# Designing a minibinder against an Actinomycetes DUF2795 domain-containing protein

An arginine near the N-terminus of the target, a DUF2795 domain-containing protein from Actinomycetes, offers a binder both a charged tip to pair with and a long stem to lie against. More arginines, lysines and a leucine share this largely helical site.

Target sequence: MTTRDELRAEKALQGLDFPASKTELIDYATERSATAKTLQTLRTLPDRQFENKDDVVEAVPQEPEGDAPGGVHR

Starting binder, 90 residues: SNVNPAAFNFSDKDWFIIMDAADDGYDLLRAYGLGGADEIIAILEEAQRKVKDKNGRRLIQLIIDYAKARDEEALEQGFDDLFEILKANA

Folding the sequences together gives this model.
Amino acid sequence: MTTRDELRAEKALQGLDFPASKTELIDYATERSATAKTLQTLRTLPDRQFENKDDVVEAVPQEPEGDAPGGVHR
Amino acid sequence: SNVNPAAFNFSDKDWFIIMDAADDGYDLLRAYGLGGADEIIAILEEAQRKVKDKNGRRLIQLIIDYAKARDEEALEQGFDDLFEILKANA
């Protein structure tokens, strides 16, 4: 269910005031010391305004298998 | 008892370092099993050198020890525990 990409997004956007654009998400995450994997996840988002953190997390691309920590192979 | 995920209080910088290493190490484990163990160790040791939080370094060392022991089930559980801790500290 929860992917590693969702987890990165949740961490990077902690404390951000919404609504926020894709660019604002990336700038905020950069200032919080987000690394390349996290910034890449945010760059895959559609270029729109997001209303809250859940809106962003739900928009994160998710693979049907493979990336979910602890879910598929247990 | 299990590691208490809420007891960790990583800095943002430490959190992202640990997350990247866990992600890369887990991908190697899934792709190659124990065939990736030496590379998993190298990734985790590099992350451990950068992490300041003592409990974070200790957690990384535990997973390194599982990889050195070639205990695949322990290694897989170690990564699962690590992701739970990262989730609790996101």
């Amino acid at each position: 269910m929860t992917t590693r990409d969702e987890l990165r997004a949740e961490k990077a956007l902690q404390g951000l005031d919404f609504p926020a654009s894709k660019t604002e998400l990336i700038d905020y995450a950069t200032e919080r010391s987000a690394t390349a994997k996290t910034l890449q996840t945010l760059r895959t988002l559609p270029d729109r305004q997001f209303e809250n953190k859940d809106d962003v997390v739900e928009a994160v691309p998710q693979e049907p298998e493979g990336d979910a920590p602890g879910g598929v192979h247990r | 008892s299990n590691v208490n995920p809420a007891a960790f209080n990583f800095s943002d910088k430490d959190w992202f370092i640990i997350m990247d290493a866990a992600d890369d190490g887990y991908d190697l484990l899934r792709a190659y099993g124990l065939g990736g163990a030496d590379e998993i160790i190298a990734i985790l040791e590099e992350a451990q050198r950068k992490v300041k939080d003592k409990n974070g370094r200790r957690l990384i060392q535990l997973i390194i020890d599982y990889a050195k022991a070639r205990d695949e089930e322990a290694l897989e559980q170690g990564f699962d525990d690590l992701f739970e801790i990262l989730k609790a500290n996101a």

That arginine is target Arg4. Binder helix 1 meets it and the other basic residues with a series of aspartates, and lays Trp15, Phe16 and Met19 across the site. Helix 4 and the binder's tail reach target Arg4, Leu7, Lys11 and Gln14.

All structures and outcomes here come from computation, not from experiment. Every substitution is in the binder, and each trial is compared with the baseline, the best design up to that point.

1. What does Lys87Glu/Asn89Leu/Ala90Leu do? Predicted affinity is about the same, and the baseline stays. Leu90 reaches target Leu7 and Glu10 as well as Lys11, but backbone hydrogen bonds to target Lys11 and Gln14 are lost, as is binder Met19's contact with Leu7. Gains and losses may cancel.

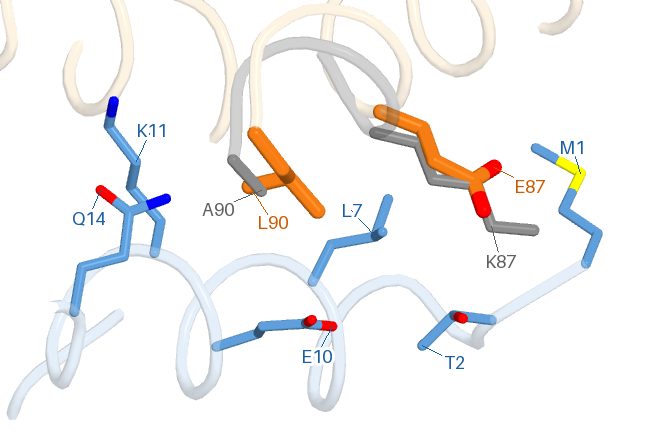
Ala90Leu and Lys87Glu are shown with old side chains in gray, new ones in orange, and target residues including Leu7, Glu10 and Lys11 in blue. In every panel, a dashed line is a polar contact in that particular model; the description keeps to bonds found in a majority of the models.

2. How does Asp20Met/Arg30Glu/Ala90Leu fare? Predicted binding is far weaker, and the binder cannot be placed reliably. Asp20 normally hydrogen-bonds to target Thr35 and rests against Lys37. Losing that polar group is a plausible cause, though the three substitutions are not separated.

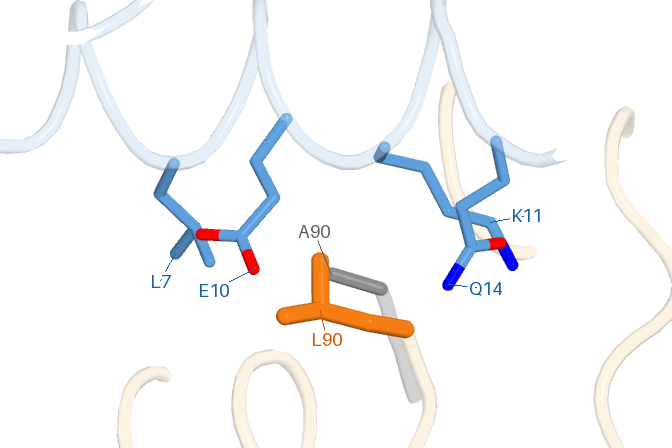
Ala90Leu appears beside target Leu7, Glu10, Lys11 and Gln14.

3. What follows from Met19Leu/Arg30His? The pair is computed to be unfavorable. Met19 spans target Arg4, Leu7 and Arg8, whereas leucine reaches only Arg8. Position 30 gives up just a glancing contact, so the shorter, branched side chain at 19 is the likelier explanation.

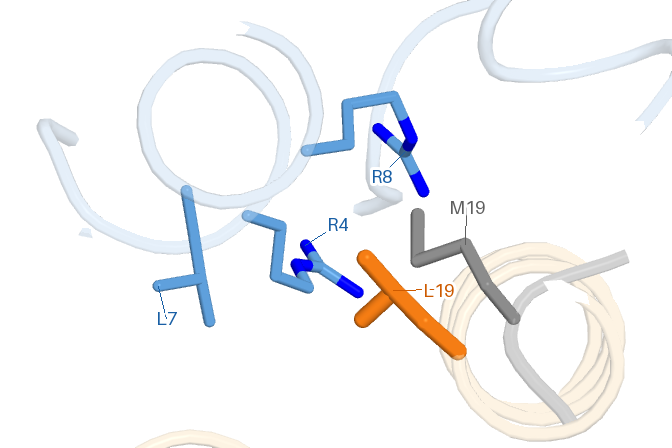
Met19Leu is drawn with target Arg4, Leu7 and Arg8.

4. How does the complex respond to Asp23Trp/Asp80Thr? Predicted affinity is lower, with no dependable binding arrangement. Asp23 forms salt bridges with target Arg4, Arg8 and Lys37, while Asp80 has no lasting target contact. A bulky, neutral ring probably leaves that positive cluster poorly compensated.

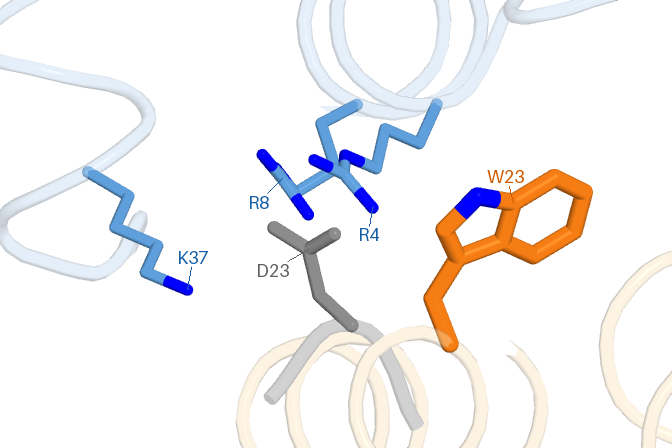
Asp23Trp is shown among target Arg4, Arg8 and Lys37.

5. What is the effect of Arg58Lys/Asp65Asn/Ala90Leu? It is predicted to stabilize the complex and becomes the baseline. Leu90 adds packing against target Leu7 and Glu10 while keeping the Lys11 contact and the backbone hydrogen bond to Gln14. The larger nonpolar surface may explain the gain, although the two helix 3 substitutions, away from the interface, could contribute.

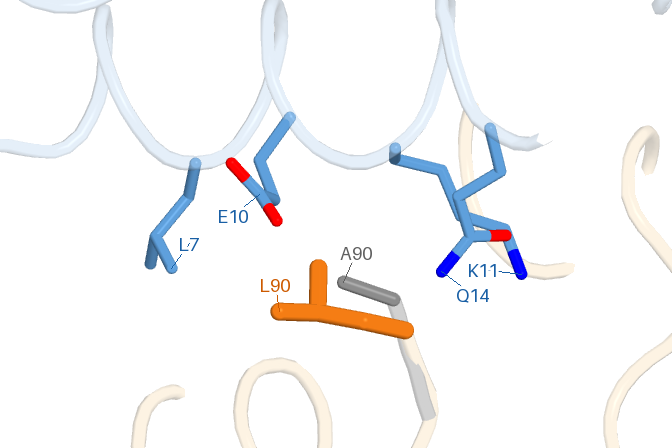
Target Leu7, Glu10, Lys11 and Gln14 accompany Ala90Leu.

6. Does Ile43Thr/Gln77Arg/Lys87Glu alter the prediction? Predicted binding is essentially unchanged, so none of these is kept. Glu87 still lies against target Leu7 and adds a hydrogen bond to Thr2, while positions 43 and 77 stay off the interface. An extra hydrogen bond need not bring a net gain.

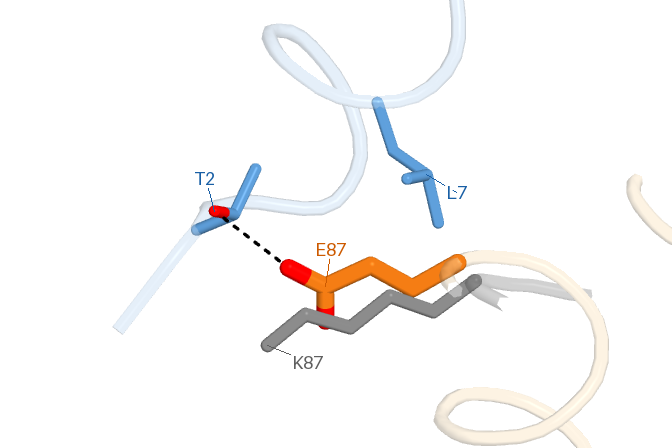
Lys87Glu appears with target Thr2 and Leu7.

7. What happens with Asp12Glu/Trp15Gln/Phe16Gln? The set is predicted to destabilize the complex greatly, leaving the binder's placement uncertain. In the baseline, Asp12 pairs with target Lys11 and Arg32, Trp15 covers target Leu7, Arg8 and Lys11, and Phe16 sits among target Lys11, Ala12, Ser33 to Thr35, and Thr38. Flexible, polar glutamines probably cannot replace those broad rings, and the longer acid may also matter.

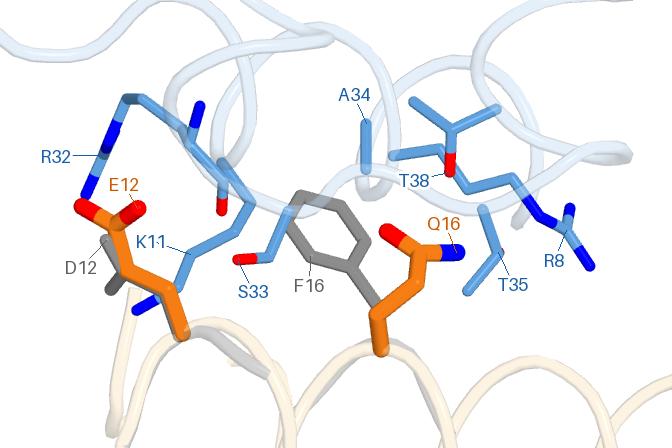
Phe16Gln and Asp12Glu are laid onto the earlier design's pose, near target Lys11, Arg32, Ala34 and Thr38.

8. Where does Lys13Gln/Leu59His/Lys87Glu lead? Predicted affinity is higher, and all three enter the baseline. Position 13 eases away from target Ser33, position 59 has no steady partner, and position 87 stays against target Leu7. These contacts do not explain the gain, though a more negative binder may suit so basic a site.

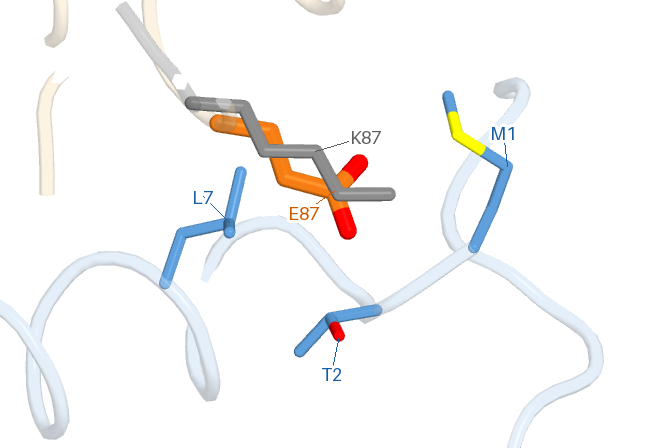
Lys87Glu is drawn beside target Met1, Thr2 and Leu7.

9. How does Ile18Val/Arg30Lys/Asn89Leu compare? Predicted binding is weaker. Leu89 only grazes the target, losing the backbone hydrogen bond that Asn89 makes to target Lys11. Lys30 gives up both a hydrogen bond to the backbone of target Glu65 and a like-charge approach to Arg4, and position 18 is off the interface. Either lost bond could be responsible.

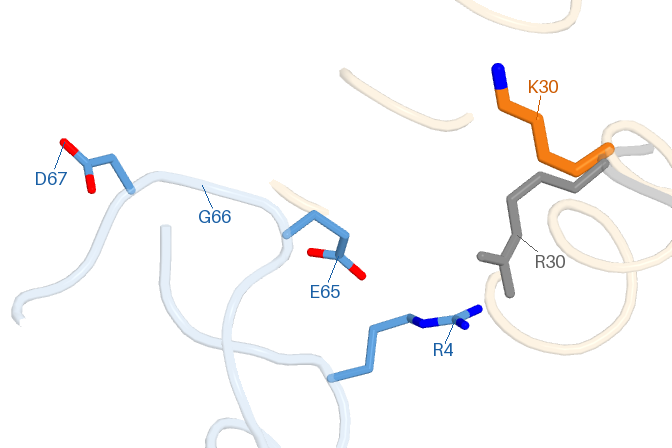
Arg30Lys is shown with target Arg4, Glu65, Gly66 and Asp67.

10. What comes of Gln13Lys/Gln77Arg? The combination is computed to be unfavorable. Position 13 skims target Ser33 either way, and position 77 stays out of contact, while target Thr35 trades packing with binder Asp20 for Phe16. These small shifts explain little, but both substitutions add positive charge, which the site may repel.

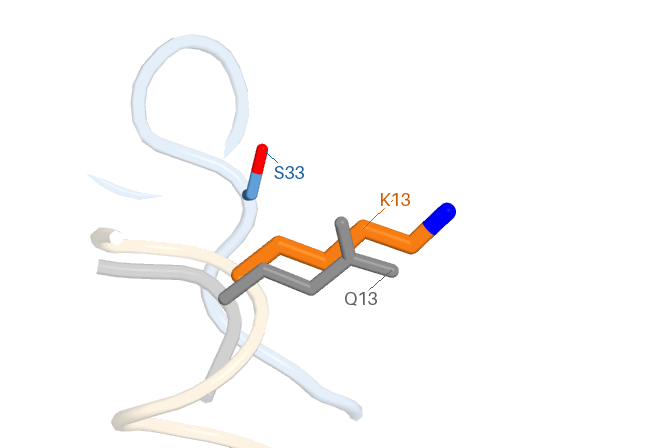
Gln13Lys appears next to target Ser33.

11. What does Met19Trp/Tyr26Trp/Asn89Lys bring? Predicted affinity is much lower. Trp19 gains target Leu7 as binder Trp15 loses it, and position 26 moves from target Ala68 to Val72. Lys89 keeps the backbone hydrogen bond to target Lys11, but binder Leu90 loses target Glu10. Crowding by the larger rings, or the added positive charge, may be at fault.

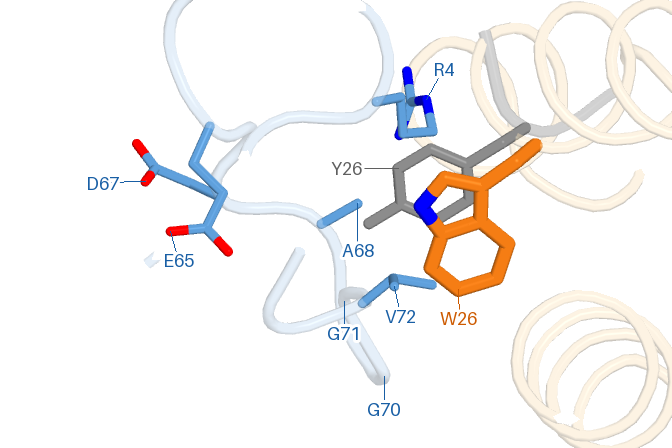
Tyr26Trp is drawn with target residues including Arg4, Ala68 and Val72.

12. What is the result of Ile18Val/Arg30Lys? The pair is predicted to stabilize the complex and is carried forward. Neither new residue holds a target contact. Removing Arg30 from beside target Arg4 may relieve enough repulsion to outweigh the lost bond to target Glu65, or Val18 may adjust the binder internally. Trial 9 differs only by Asn89Leu, which marks that substitution as unfavorable in this background.

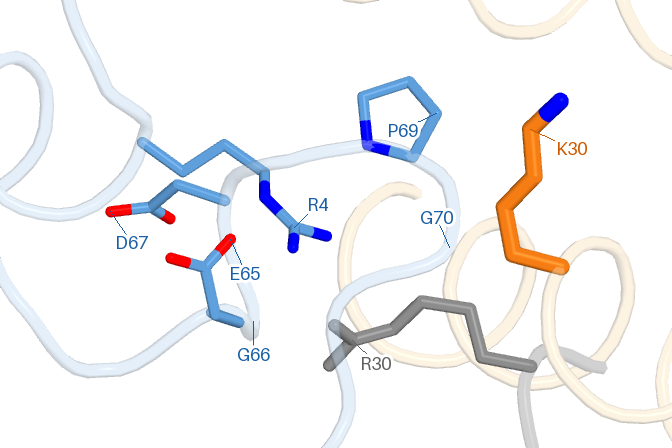
Arg30Lys appears with target Arg4, Glu65 and nearby residues.

13. How does Tyr26Trp/Lys30Asn perform? It is computed to be roughly neutral, and the baseline stands. Tyr26 brushes target Arg4 and Pro69, whereas Trp26 leans on target Val72. Position 30 remains without a steady partner. Extra aromatic contact at this edge seems to offer little.

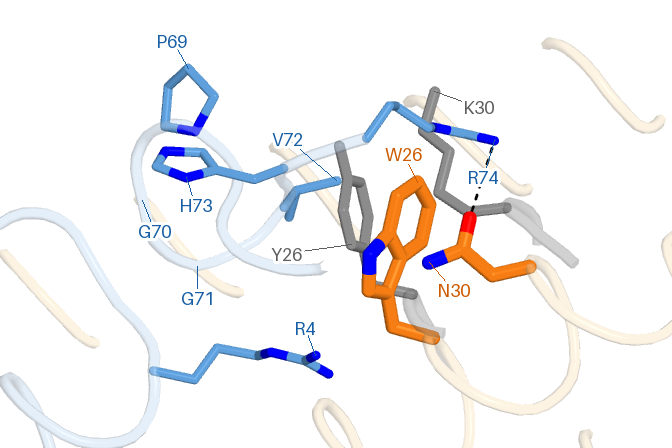
Tyr26Trp and Lys30Asn are shown with target Arg4 and Pro69 through Arg74.

14. What does Gln13Ile/Phe83Tyr/Leu90Asp change? Predicted binding is much weaker. Ile13 gains packing against target Ser33, and Tyr83 hydrogen-bonds to target Arg4, but Asp90 puts a negative charge beside target Glu10. Binder Asp23 also loses its backbone hydrogen bond to Arg4 and its salt bridge with target Lys37. The repulsion and these losses probably outweigh the new contacts.

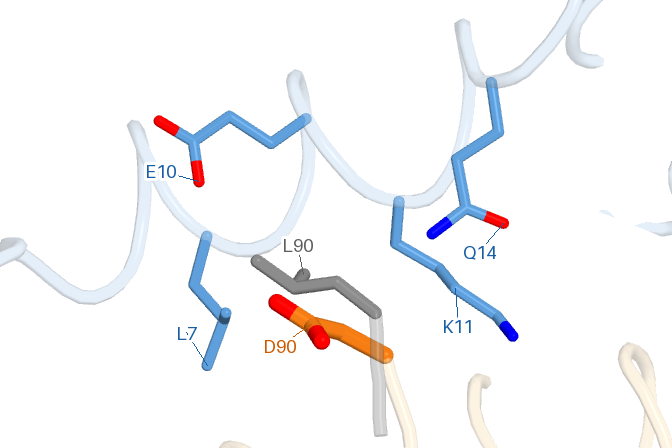
Leu90Asp is drawn among target Leu7, Glu10, Lys11 and Gln14.

15. How does Met19Leu/Lys30Glu/Leu90Ala turn out? It is computed to be strongly unfavorable. Leu19 loses target Arg4 and again touches only Arg8. Ala90 keeps the backbone hydrogen bond to target Gln14 but no longer covers Leu7, Glu10 or Lys11. With position 30 out of contact, thinner packing at the other two positions is the likely cause.

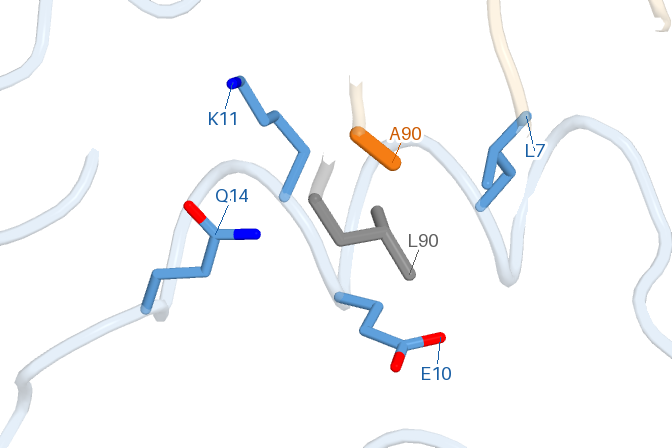
Leu90Ala is shown beside target Leu7, Glu10, Lys11 and Gln14.

16. What effect does Tyr26Gly/Asp27Ala/Lys30Gly have? It is predicted to destabilize the complex. Position 27 exchanges a salt bridge with target Arg4 for contact with Val72, and binder Asp23 loses its bridge to target Lys37. The missing charge pairs probably matter, and two glycines may also loosen helix 1.

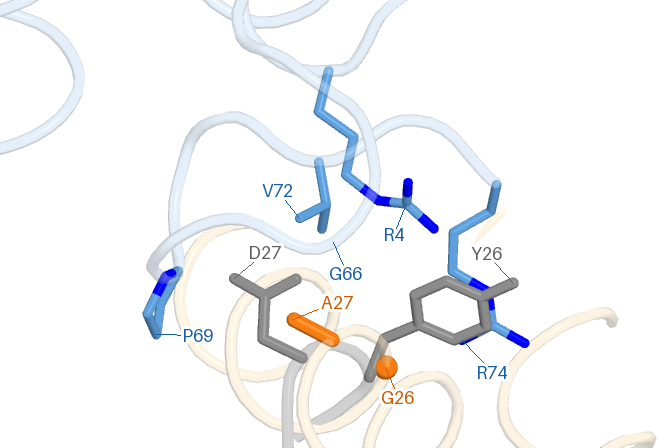
Asp27Ala and Tyr26Gly appear with target residues including Arg4, Pro69 and Val72.

17. What about Asp12Ala/Asp24Thr/Lys30His? Predicted affinity is lower. Ala12 cannot form the salt bridges with target Lys11 and Arg32, and Thr24 offers target Lys37 a hydrogen bond in place of a charge pair. Position 30 still has no lasting contact, which points toward the loss of one or both acids.

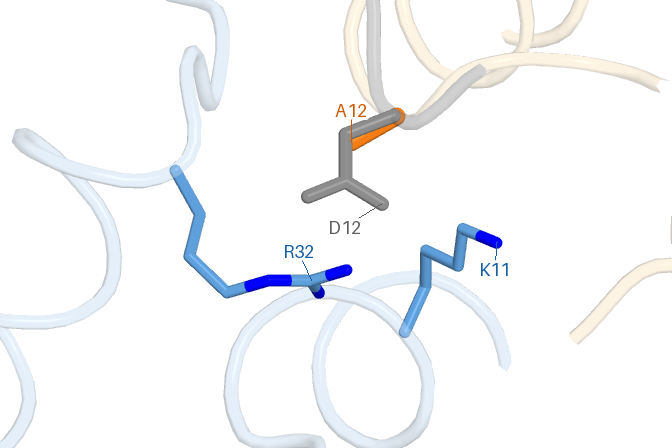
Asp12Ala is drawn with target Lys11 and Arg32.

The best design overall comes from trial 12, and its predicted binding is far stronger than that of the starting binder, with a confidently modelled interface. It carries Lys13Gln/Ile18Val/Arg30Lys/Arg58Lys/Leu59His/Asp65Asn/Lys87Glu/Ala90Leu.

Final sequence: SNVNPAAFNFSDQDWFIVMDAADDGYDLLKAYGLGGADEIIAILEEAQRKVKDKNGRKHIQLIINYAKARDEEALEQGFDDLFEILEANL

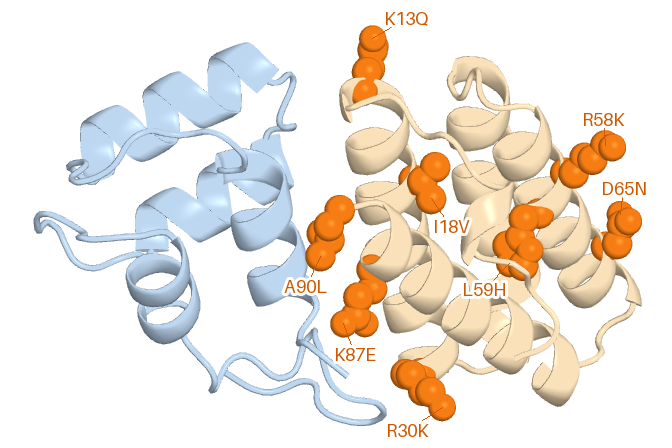
The whole final complex shows the target in pale blue, the binder in pale orange, and side chains that differ from the start as orange spheres.

Against this target, the predictions favor a helix that combines acids with broad nonpolar side chains. Binder Asp12 pairs with target Lys11 and Arg32, while Asp20, Asp23, Asp24 and Asp27 serve the target's Arg4, Arg8 and Lys37 cluster. Aromatic rings at binder positions 15 and 16 and a flexible methionine at 19 supply the packing.

Near the binder's C-terminus, the favored arrangement has Phe83 against target Met1 and Arg4, Glu87 at target Thr2 and Leu7, Asn89 making a backbone hydrogen bond to target Lys11, and Leu90 across target Leu7, Glu10 and Lys11.

The predictions argue against removing the interface acids, making positions 15 and 16 polar, placing leucine or tryptophan at 19, leucine at 89, or alanine or aspartate at 90, and against adding positive charge or helix glycines. Only Asn89Leu is isolated by a direct comparison, so the other preferences are inferences from substitutions made together.